Q: The target is a Gp84-like domain-containing protein from Caudoviricetes: MFTMTVTQIGTGKTGVVSASARQVVLDHLEASTKRNGFEVTWREPGVEGDVLRDGQIVATWEVTLS
The starting antibody Fv, numbered sequentially along each chain, is: VH: QVQLQESGPGLVKPSETLSLTCTVSGGSVSSSDYAWGWIRQPPGKGLEWIGSIQDNEIINYNPSLKSRVTISVDTSKNQFSLKMNSMTAADTAVYYCARGAFLEEESWFPSNNPYFDYWGQGTLVTVSS VL: QSALTQPPSVSGAPGQRVAISCTGSSANGRGRNDVHWYQQLPRTAPKLLIYGNDKRPSGVPDRFSGSQSGTSASLVITGLQPEDEADYFCQSTFQGSPLRVFGTGTKVTVL

The predicted pose of the binder on its target:
Amino acid sequence: MFTMTVTQIGTGKTGVVSASARQVVLDHLEASTKRNGFEVTWREPGVEGDVLRDGQIVATWEVTLS
Amino acid sequence: QVQLQESGPGLVKPSETLSLTCTVSGGSVSSSDYAWGWIRQPPGKGLEWIGSIQDNEIINYNPSLKSRVTISVDTSKNQFSLKMNSMTAADTAVYYCARGAFLEEESWFPSNNPYFDYWGQGTLVTVSS
Amino acid sequence: QSALTQPPSVSGAPGQRVAISCTGSSANGRGRNDVHWYQQLPRTAPKLLIYGNDKRPSGVPDRFSGSQSGTSASLVITGLQPEDEADYFCQSTFQGSPLRVFGTGTKVTVL
């Protein structure tokens, strides 16, 4: 299972989801963030990166294998 | 108004597989706004979350159960299901299905901390020879 | 480790105030998530009572209130009624875990 953890900047709140394929968790993040006007970027493709609103980082994301 | 109803056998033999189905009415199981969960309660004991599914493919399982649990969605019947392998007497419990909702400010999160706002009535599953 | 601890029981007379604590091991960390509360009347399914620490769904009386401070959350029932005799469970998640955790449960007895 591939597990994605999203951590909000400032609050430290986390959201955690899993799926059988890496792309499924990445697609889920992209769809939910785009629906709400956020942008997703990578520091390492498919592994970790940031969530942005108006050019400011508001969360980080990470995908691990469990 | 959303309603959930569990269905399946009330008696399962040891080592066999439990199969339960939750029928959703008054809403769509394929909605991306909700998680669809299974929770169980052994007689006289507390609540244990088994797992949940959202977007038909995003799955979270209780780590202590994940090796023997499968949750799936049948969008054509508006149902979601639980399969649990290798049942033992310790798995005797009332099994609930429930809908998980998210706080509005967290709707952009892939998953966060759902609260279960609608529950089925529960179905007792006894594991006995 | 991932546990939400509640007192096993609390009691009060009709009209009194009772409080139920919910203490979690995520207390030392960051990423503390909101706490939800459920009421379970005898032989019935759980019912959502409080969500997001302090929000009441439609139909839940205002004598039920919730709060969170530090490592603990609290459910308060004021004006205790006989129909409040039930089990109460908190529920939350811990940072970095997919686990949805229910508290150990508290039986409220109305004297």
Where is the site?

A: It spans target strand residues, including Val6, Gln8 and Gly12 through Ala19, and a helical face from Val24 to Asn36. All structures and effects here come from comparing computer predictions, not from measurements. The starting design, our first template, has no reliable pose.

Q: The first round is heavy-chain Ser32→Lys/light-chain Arg32→Tyr, both in CDR1 loops, with no known contacts. Is that a gain or a loss for binding?

A: Seemingly neither; a predicted wash. Neither new side chain holds a steady contact, and the template stays.

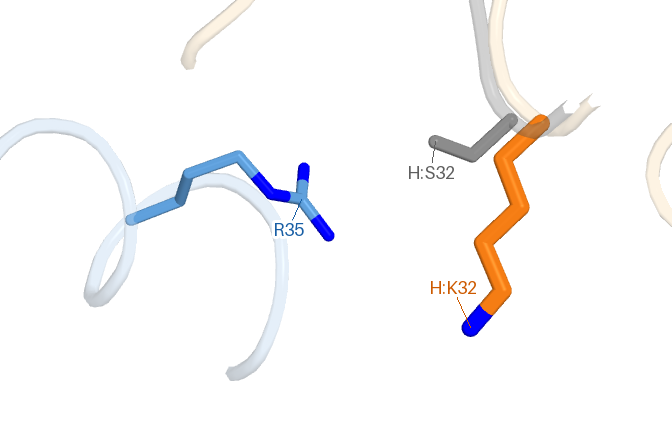
Heavy-chain Ser32→Lys with target Arg35, showing the old side chain in gray, the new in orange and the target in blue. These views use one predicted model apiece and draw its polar contacts as dashes; the text counts only contacts that most of the models share.

Q: Is heavy-chain Trp108→Tyr/light-chain Gly96→Thr, in the CDR3 loops, worse at binding than the still unplaced template?

A: Yes, it is predicted to be worse. It finds no dependable pose either, so contacts cannot say why.

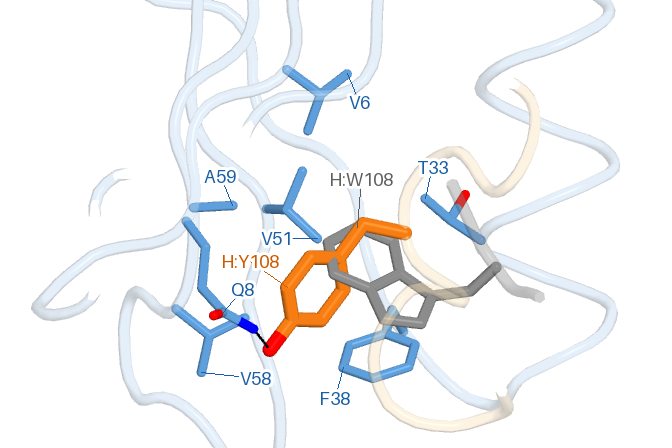
Heavy-chain Trp108→Tyr with target Val6, Phe38 and Val51.

Q: Again without known contacts, how would you characterise the impact of heavy-chain Gln54→Leu/Pro110→His, in CDR-H2 and CDR-H3?

A: The modelled bound state is greatly stabilised, and this becomes the template. A defined pose appears: both new residues lie against target His28, and His110 also hydrogen-bonds to it. Together they may anchor the loops on the helix, though their shares cannot be separated.

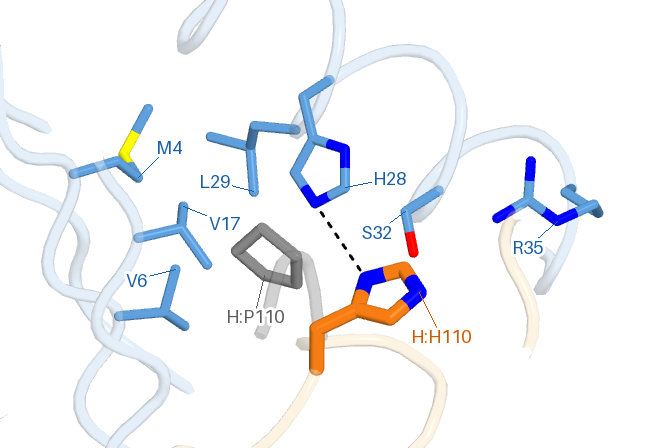
Heavy-chain Pro110→His with target His28 and Ser32.

Q: Heavy-chain Trp108 now nestles among target Val6, Thr33, Asn36, Phe38, Val51 and Ala59. Does Trp108→Tyr alone gain or lose?

A: It seemingly loses a great deal of predicted binding. Tyrosine hydrogen-bonds to target Gln8, and heavy-chain Asp33 pairs with target Arg35, but packing on Val6, Thr33 and Asn36 goes. This largely hydrophobic pocket probably needs the broader indole ring.

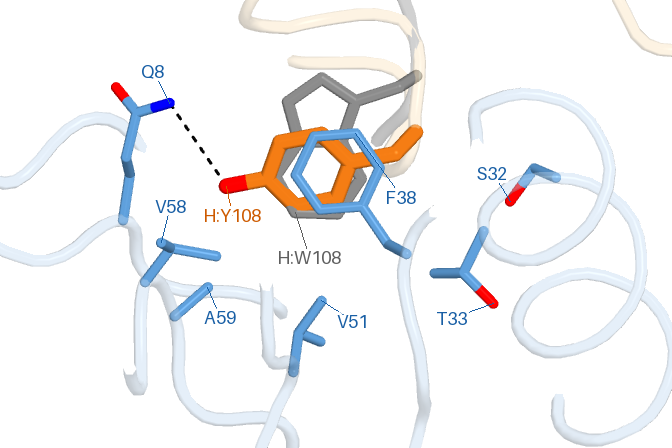
Heavy-chain Trp108→Tyr with target Gln8, Thr33 and Phe38.

Q: Heavy-chain Asp55, in CDR-H2, only grazes target His28. Does Asp55→Ser bind less well than the template?

A: Yes, by prediction. Serine makes no lasting contact. The carboxylate may have suited the nearby histidine, but so faint a touch explains little.

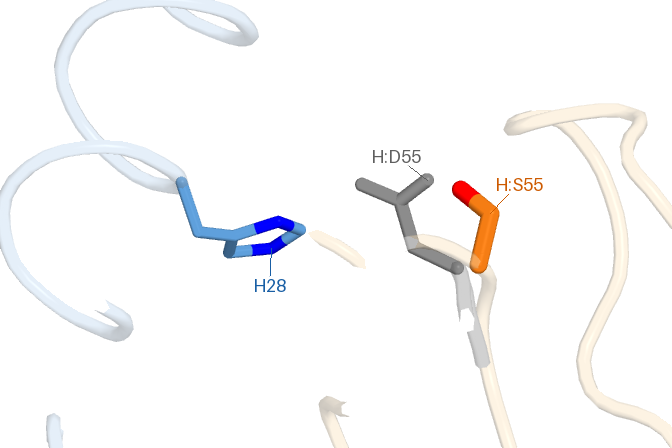
Heavy-chain Asp55→Ser with target His28.

Q: Heavy-chain Leu54 rests on target His28, and light-chain Pro98 on target Val16. What does heavy-chain Leu54→Glu/light-chain Pro98→Tyr do to the bound state?

A: It is strongly destabilised in the model, with no trustworthy pose left. A charge or a bulky ring could each spoil a nonpolar contact.

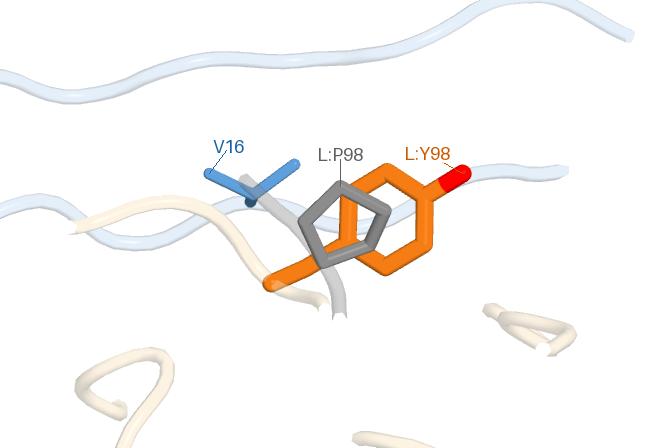
Light-chain Pro98→Tyr, laid onto the earlier pose, with target Val16.

Q: Heavy-chain Leu54 still meets target His28, while light-chain Asn33 brushes target Lys13. Is heavy-chain Leu54→Trp/light-chain Asn33→Asp a gain or a loss?

A: Seemingly a loss in predicted binding. Yet tryptophan reaches target Val17 as well as His28, and aspartate forms a salt bridge with Lys13. These added contacts do not explain the result.

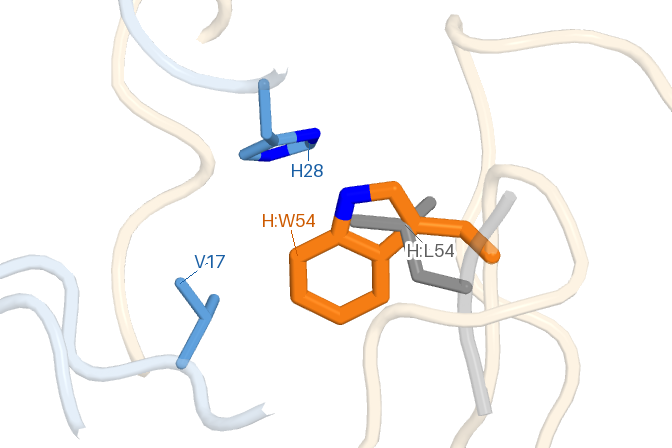
Heavy-chain Leu54→Trp with target Val17 and His28.

Q: Heavy-chain Ile58, in CDR-H2, sits against target Val17, Val25 and His28. Is Ile58→Phe worse than the template?

A: Yes, it is computed to be far worse. The ring trades target Val25 for Val24, and heavy-chain His110 stops packing on His28. A flat aromatic probably fits poorly between strand and helix.

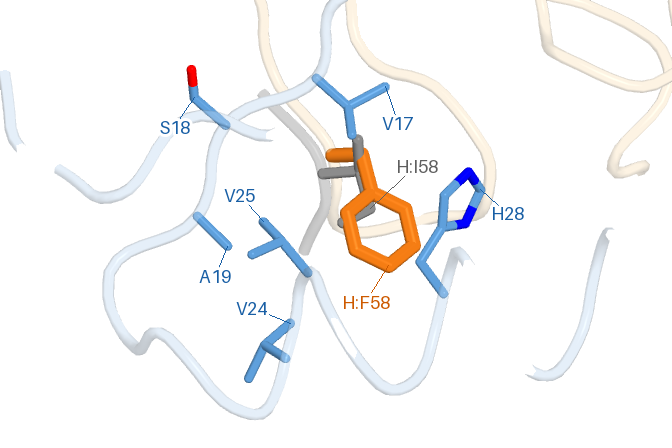
Heavy-chain Ile58→Phe with target Val17, Val24, Val25 and His28.

Q: Besides that isoleucine, heavy-chain Phe109 covers target Val6, Lys13, Thr14 and Gly15. What is the impact of heavy-chain Ile58→Val/Phe109→Leu?

A: The predicted bound state is destabilised. Valine no longer reaches target Val25, and leucine misses Gly15. Both smaller side chains may leave gaps.

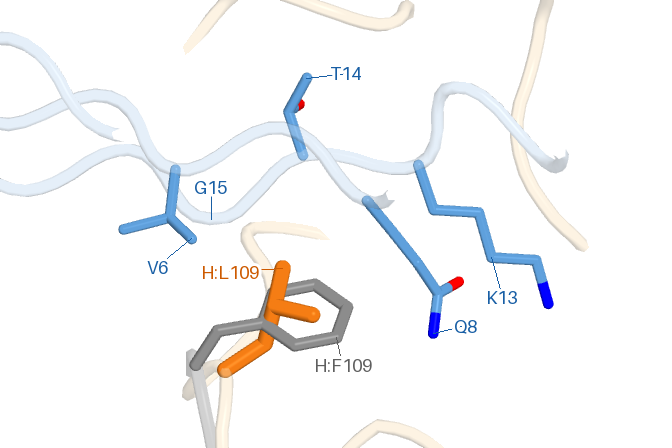
Heavy-chain Phe109→Leu with target Val6, Lys13 and Gly15.

Q: With Phe109 on that strand patch and Pro98 on target Val16, does heavy-chain Phe109→Lys/light-chain Pro98→Ser help or hurt?

A: It appears to hurt predicted binding badly, and the pose becomes uncertain. Lysine may be repelled by target Lys13, while serine gives up proline's rigidity; either could be responsible.

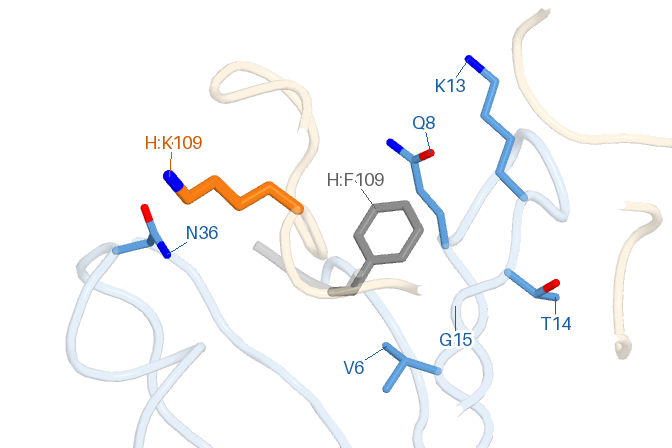
Heavy-chain Phe109→Lys with target Val6 and Lys13.

Q: Heavy-chain Ser32 just skims target Arg35. Is Ser32→Gly a weaker binder than the template?

A: Yes, it is expected to be weaker. Glycine keeps no stable contact and may loosen CDR-H1.

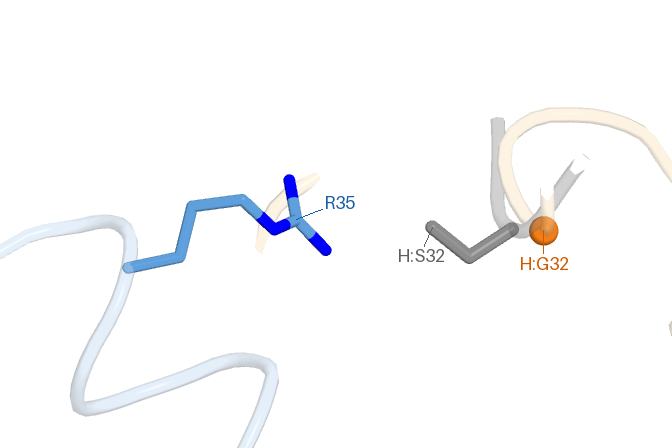
Heavy-chain Ser32→Gly with target Arg35.

Q: Heavy-chain Asn112, in CDR-H3, hydrogen-bonds to target Thr14, including backbone to backbone, and leans on Val16. How does Asn112→Ser affect the bound state?

A: It is stabilised in the prediction, giving a new template. Serine keeps the backbone pairing and hydrogen-bonds to the Val16 backbone, while heavy-chain Phe109 reaches target Gln8. The shorter side chain may let the loop settle against the strand.

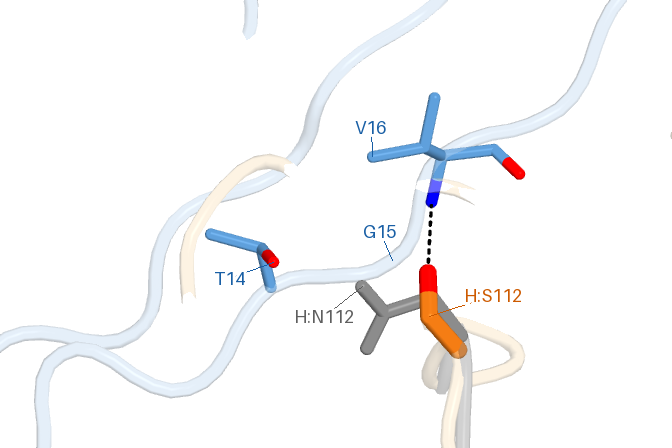
Heavy-chain Asn112→Ser with target Thr14 and Val16.

Q: Heavy-chain Ser32 is marginal at target Arg35; heavy-chain Ile59 touches target Met1 and pairs backbones with Ser18. Is Ser32→His/Ile59→Val a gain or a loss?

A: Seemingly a gain in predicted binding, and both changes join the template. Histidine packs against Arg35, while valine keeps the backbone bond and rests on Ser18 instead of Met1. Either closer fit could account for it.

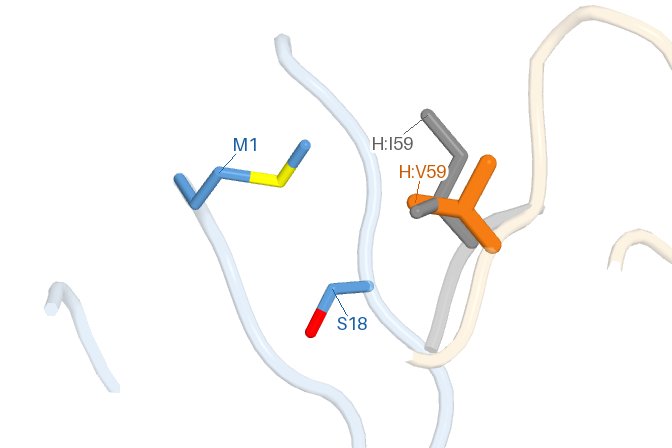
Heavy-chain Ile59→Val with target Met1 and Ser18.

Q: Heavy-chain Asn60 hydrogen-bonds to the target's Val16 backbone and touches Val17; heavy-chain Ser107 has no steady partner. Is Asn60→His/Ser107→Gly worse?

A: Yes, far worse in the model. Histidine bonds to the target's Ser18 backbone instead, heavy-chain Val59 loses its pairing there, and glycine hardly meets target Asn36. Disturbed strand pairing is a plausible cause, as is a floppier CDR-H3.

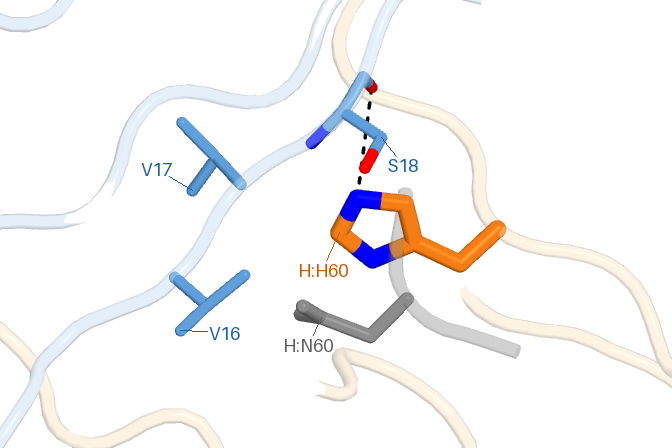
Heavy-chain Asn60→His with target Val16, Val17 and Ser18.

Q: Heavy-chain Glu106, in CDR-H3, forms a salt bridge with target Lys13. How would you characterise Glu106→Gly?

A: The computed bound state is greatly destabilised. The bridge disappears and the pose shifts: heavy-chain Trp108 loses its backbone bond to target Ser32, and Phe109 leaves target Lys13 and Thr14. The charge pair likely holds the loop in place.

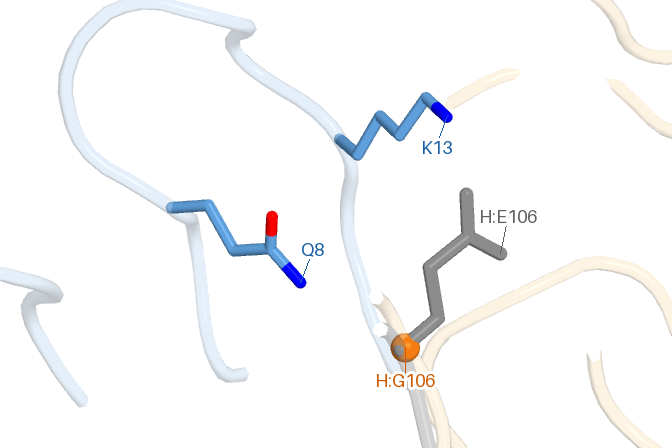
Heavy-chain Glu106→Gly with target Gln8 and Lys13.

Q: Heavy-chain Ser111 lightly touches target Thr14 and Gly15. Is Ser111→Tyr a gain or a loss?

A: Seemingly a large loss, as predicted binding goes. Tyrosine spreads over target Val6, Gln8 and Lys13 through Gly15, but heavy-chain Glu106 and Phe109 stop packing on Lys13. It probably competes for a patch already occupied.

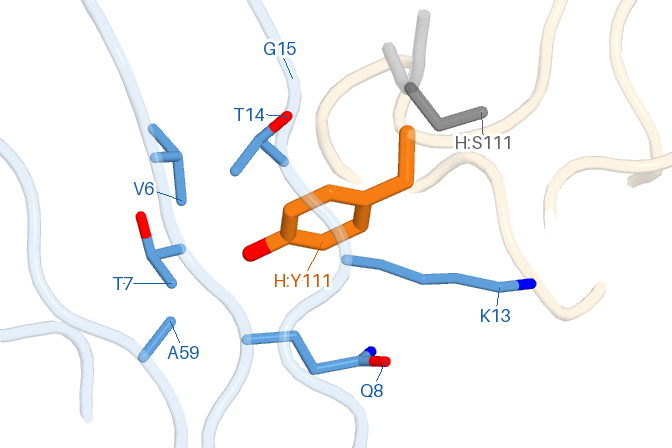
Heavy-chain Ser111→Tyr with target Val6, Gln8 and Lys13.

Q: Heavy-chain Ser112 and light-chain Gly96 both use their backbones to bond with target Thr14. Does heavy-chain Ser112→His/light-chain Gly96→Lys bind worse?

A: Yes, much worse by prediction. Lysine keeps its bond. Histidine presses on Thr14 and Gly15 and still hydrogen-bonds there, but the backbone-to-backbone pairing is gone, suggesting crowding.

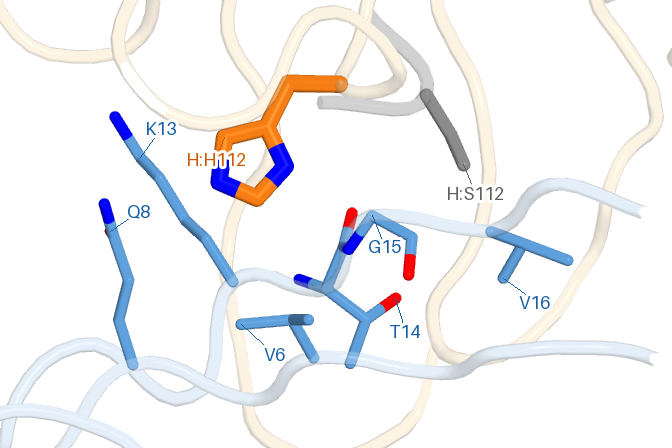
Heavy-chain Ser112→His with target Thr14 and Gly15.

Q: What does light-chain Gly96→Lys do alone, at that backbone contact with target Thr14?

A: The modelled bound state is essentially unaltered, so the template stays. The bond persists, apparently needing no particular side chain. That points to histidine as the previous round's problem.

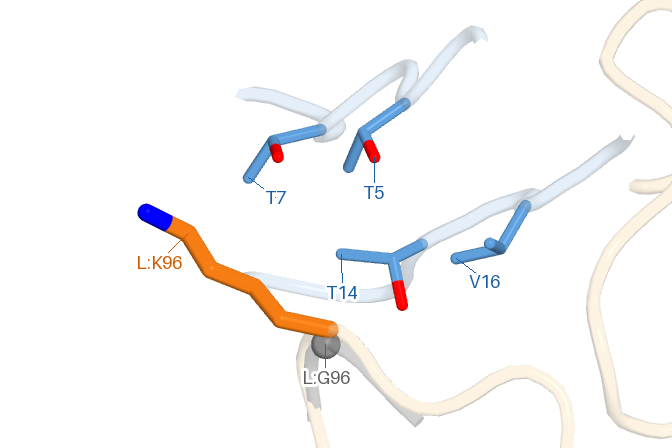
Light-chain Gly96→Lys with target Thr14 and Val16.

Q: Which design is best overall?

A: The one with heavy-chain Ser32→His/Gln54→Leu/Ile59→Val/Pro110→His/Asn112→Ser, predicted to bind far better than the start, with a confident interface: VH: QVQLQESGPGLVKPSETLSLTCTVSGGSVSSHDYAWGWIRQPPGKGLEWIGSILDNEIVNYNPSLKSRVTISVDTSKNQFSLKMNSMTAADTAVYYCARGAFLEEESWFHSSNPYFDYWGQGTLVTVSS VL: QSALTQPPSVSGAPGQRVAISCTGSSANGRGRNDVHWYQQLPRTAPKLLIYGNDKRPSGVPDRFSGSQSGTSASLVITGLQPEDEADYFCQSTFQGSPLRVFGTGTKVTVL

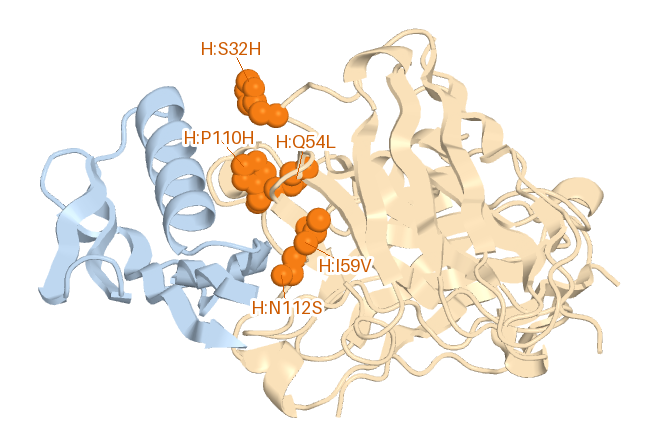
The final complex, with the target pale blue, the binder pale orange and changed side chains as orange spheres.

Q: What does this target want from a binder?

A: The predictions favor a hydrophobic centre in the heavy chain: Trp108 in the pocket around target Phe38, Phe109 across target Val6 and Lys13 through Gly15, and branched Ile58 between strand and helix. Nearby, they favor heavy-chain His110 hydrogen-bonding to target His28, introduced with Leu54, and acidic side chains at target Lys13, supplied by heavy-chain Glu106 and light-chain Asp34.

Along the exposed strand, they favor hydrogen bonds to the target's backbone from heavy-chain Val59, Asn60 and Ser112, with light-chain Gly96 bonding to target Thr14 and Pro98 resting on target Val16. They disfavor shrinking the hydrophobic anchors, removing the Glu106 charge, and putting rings at heavy-chain 58, 111 or 112, where new contacts come at the expense of existing ones.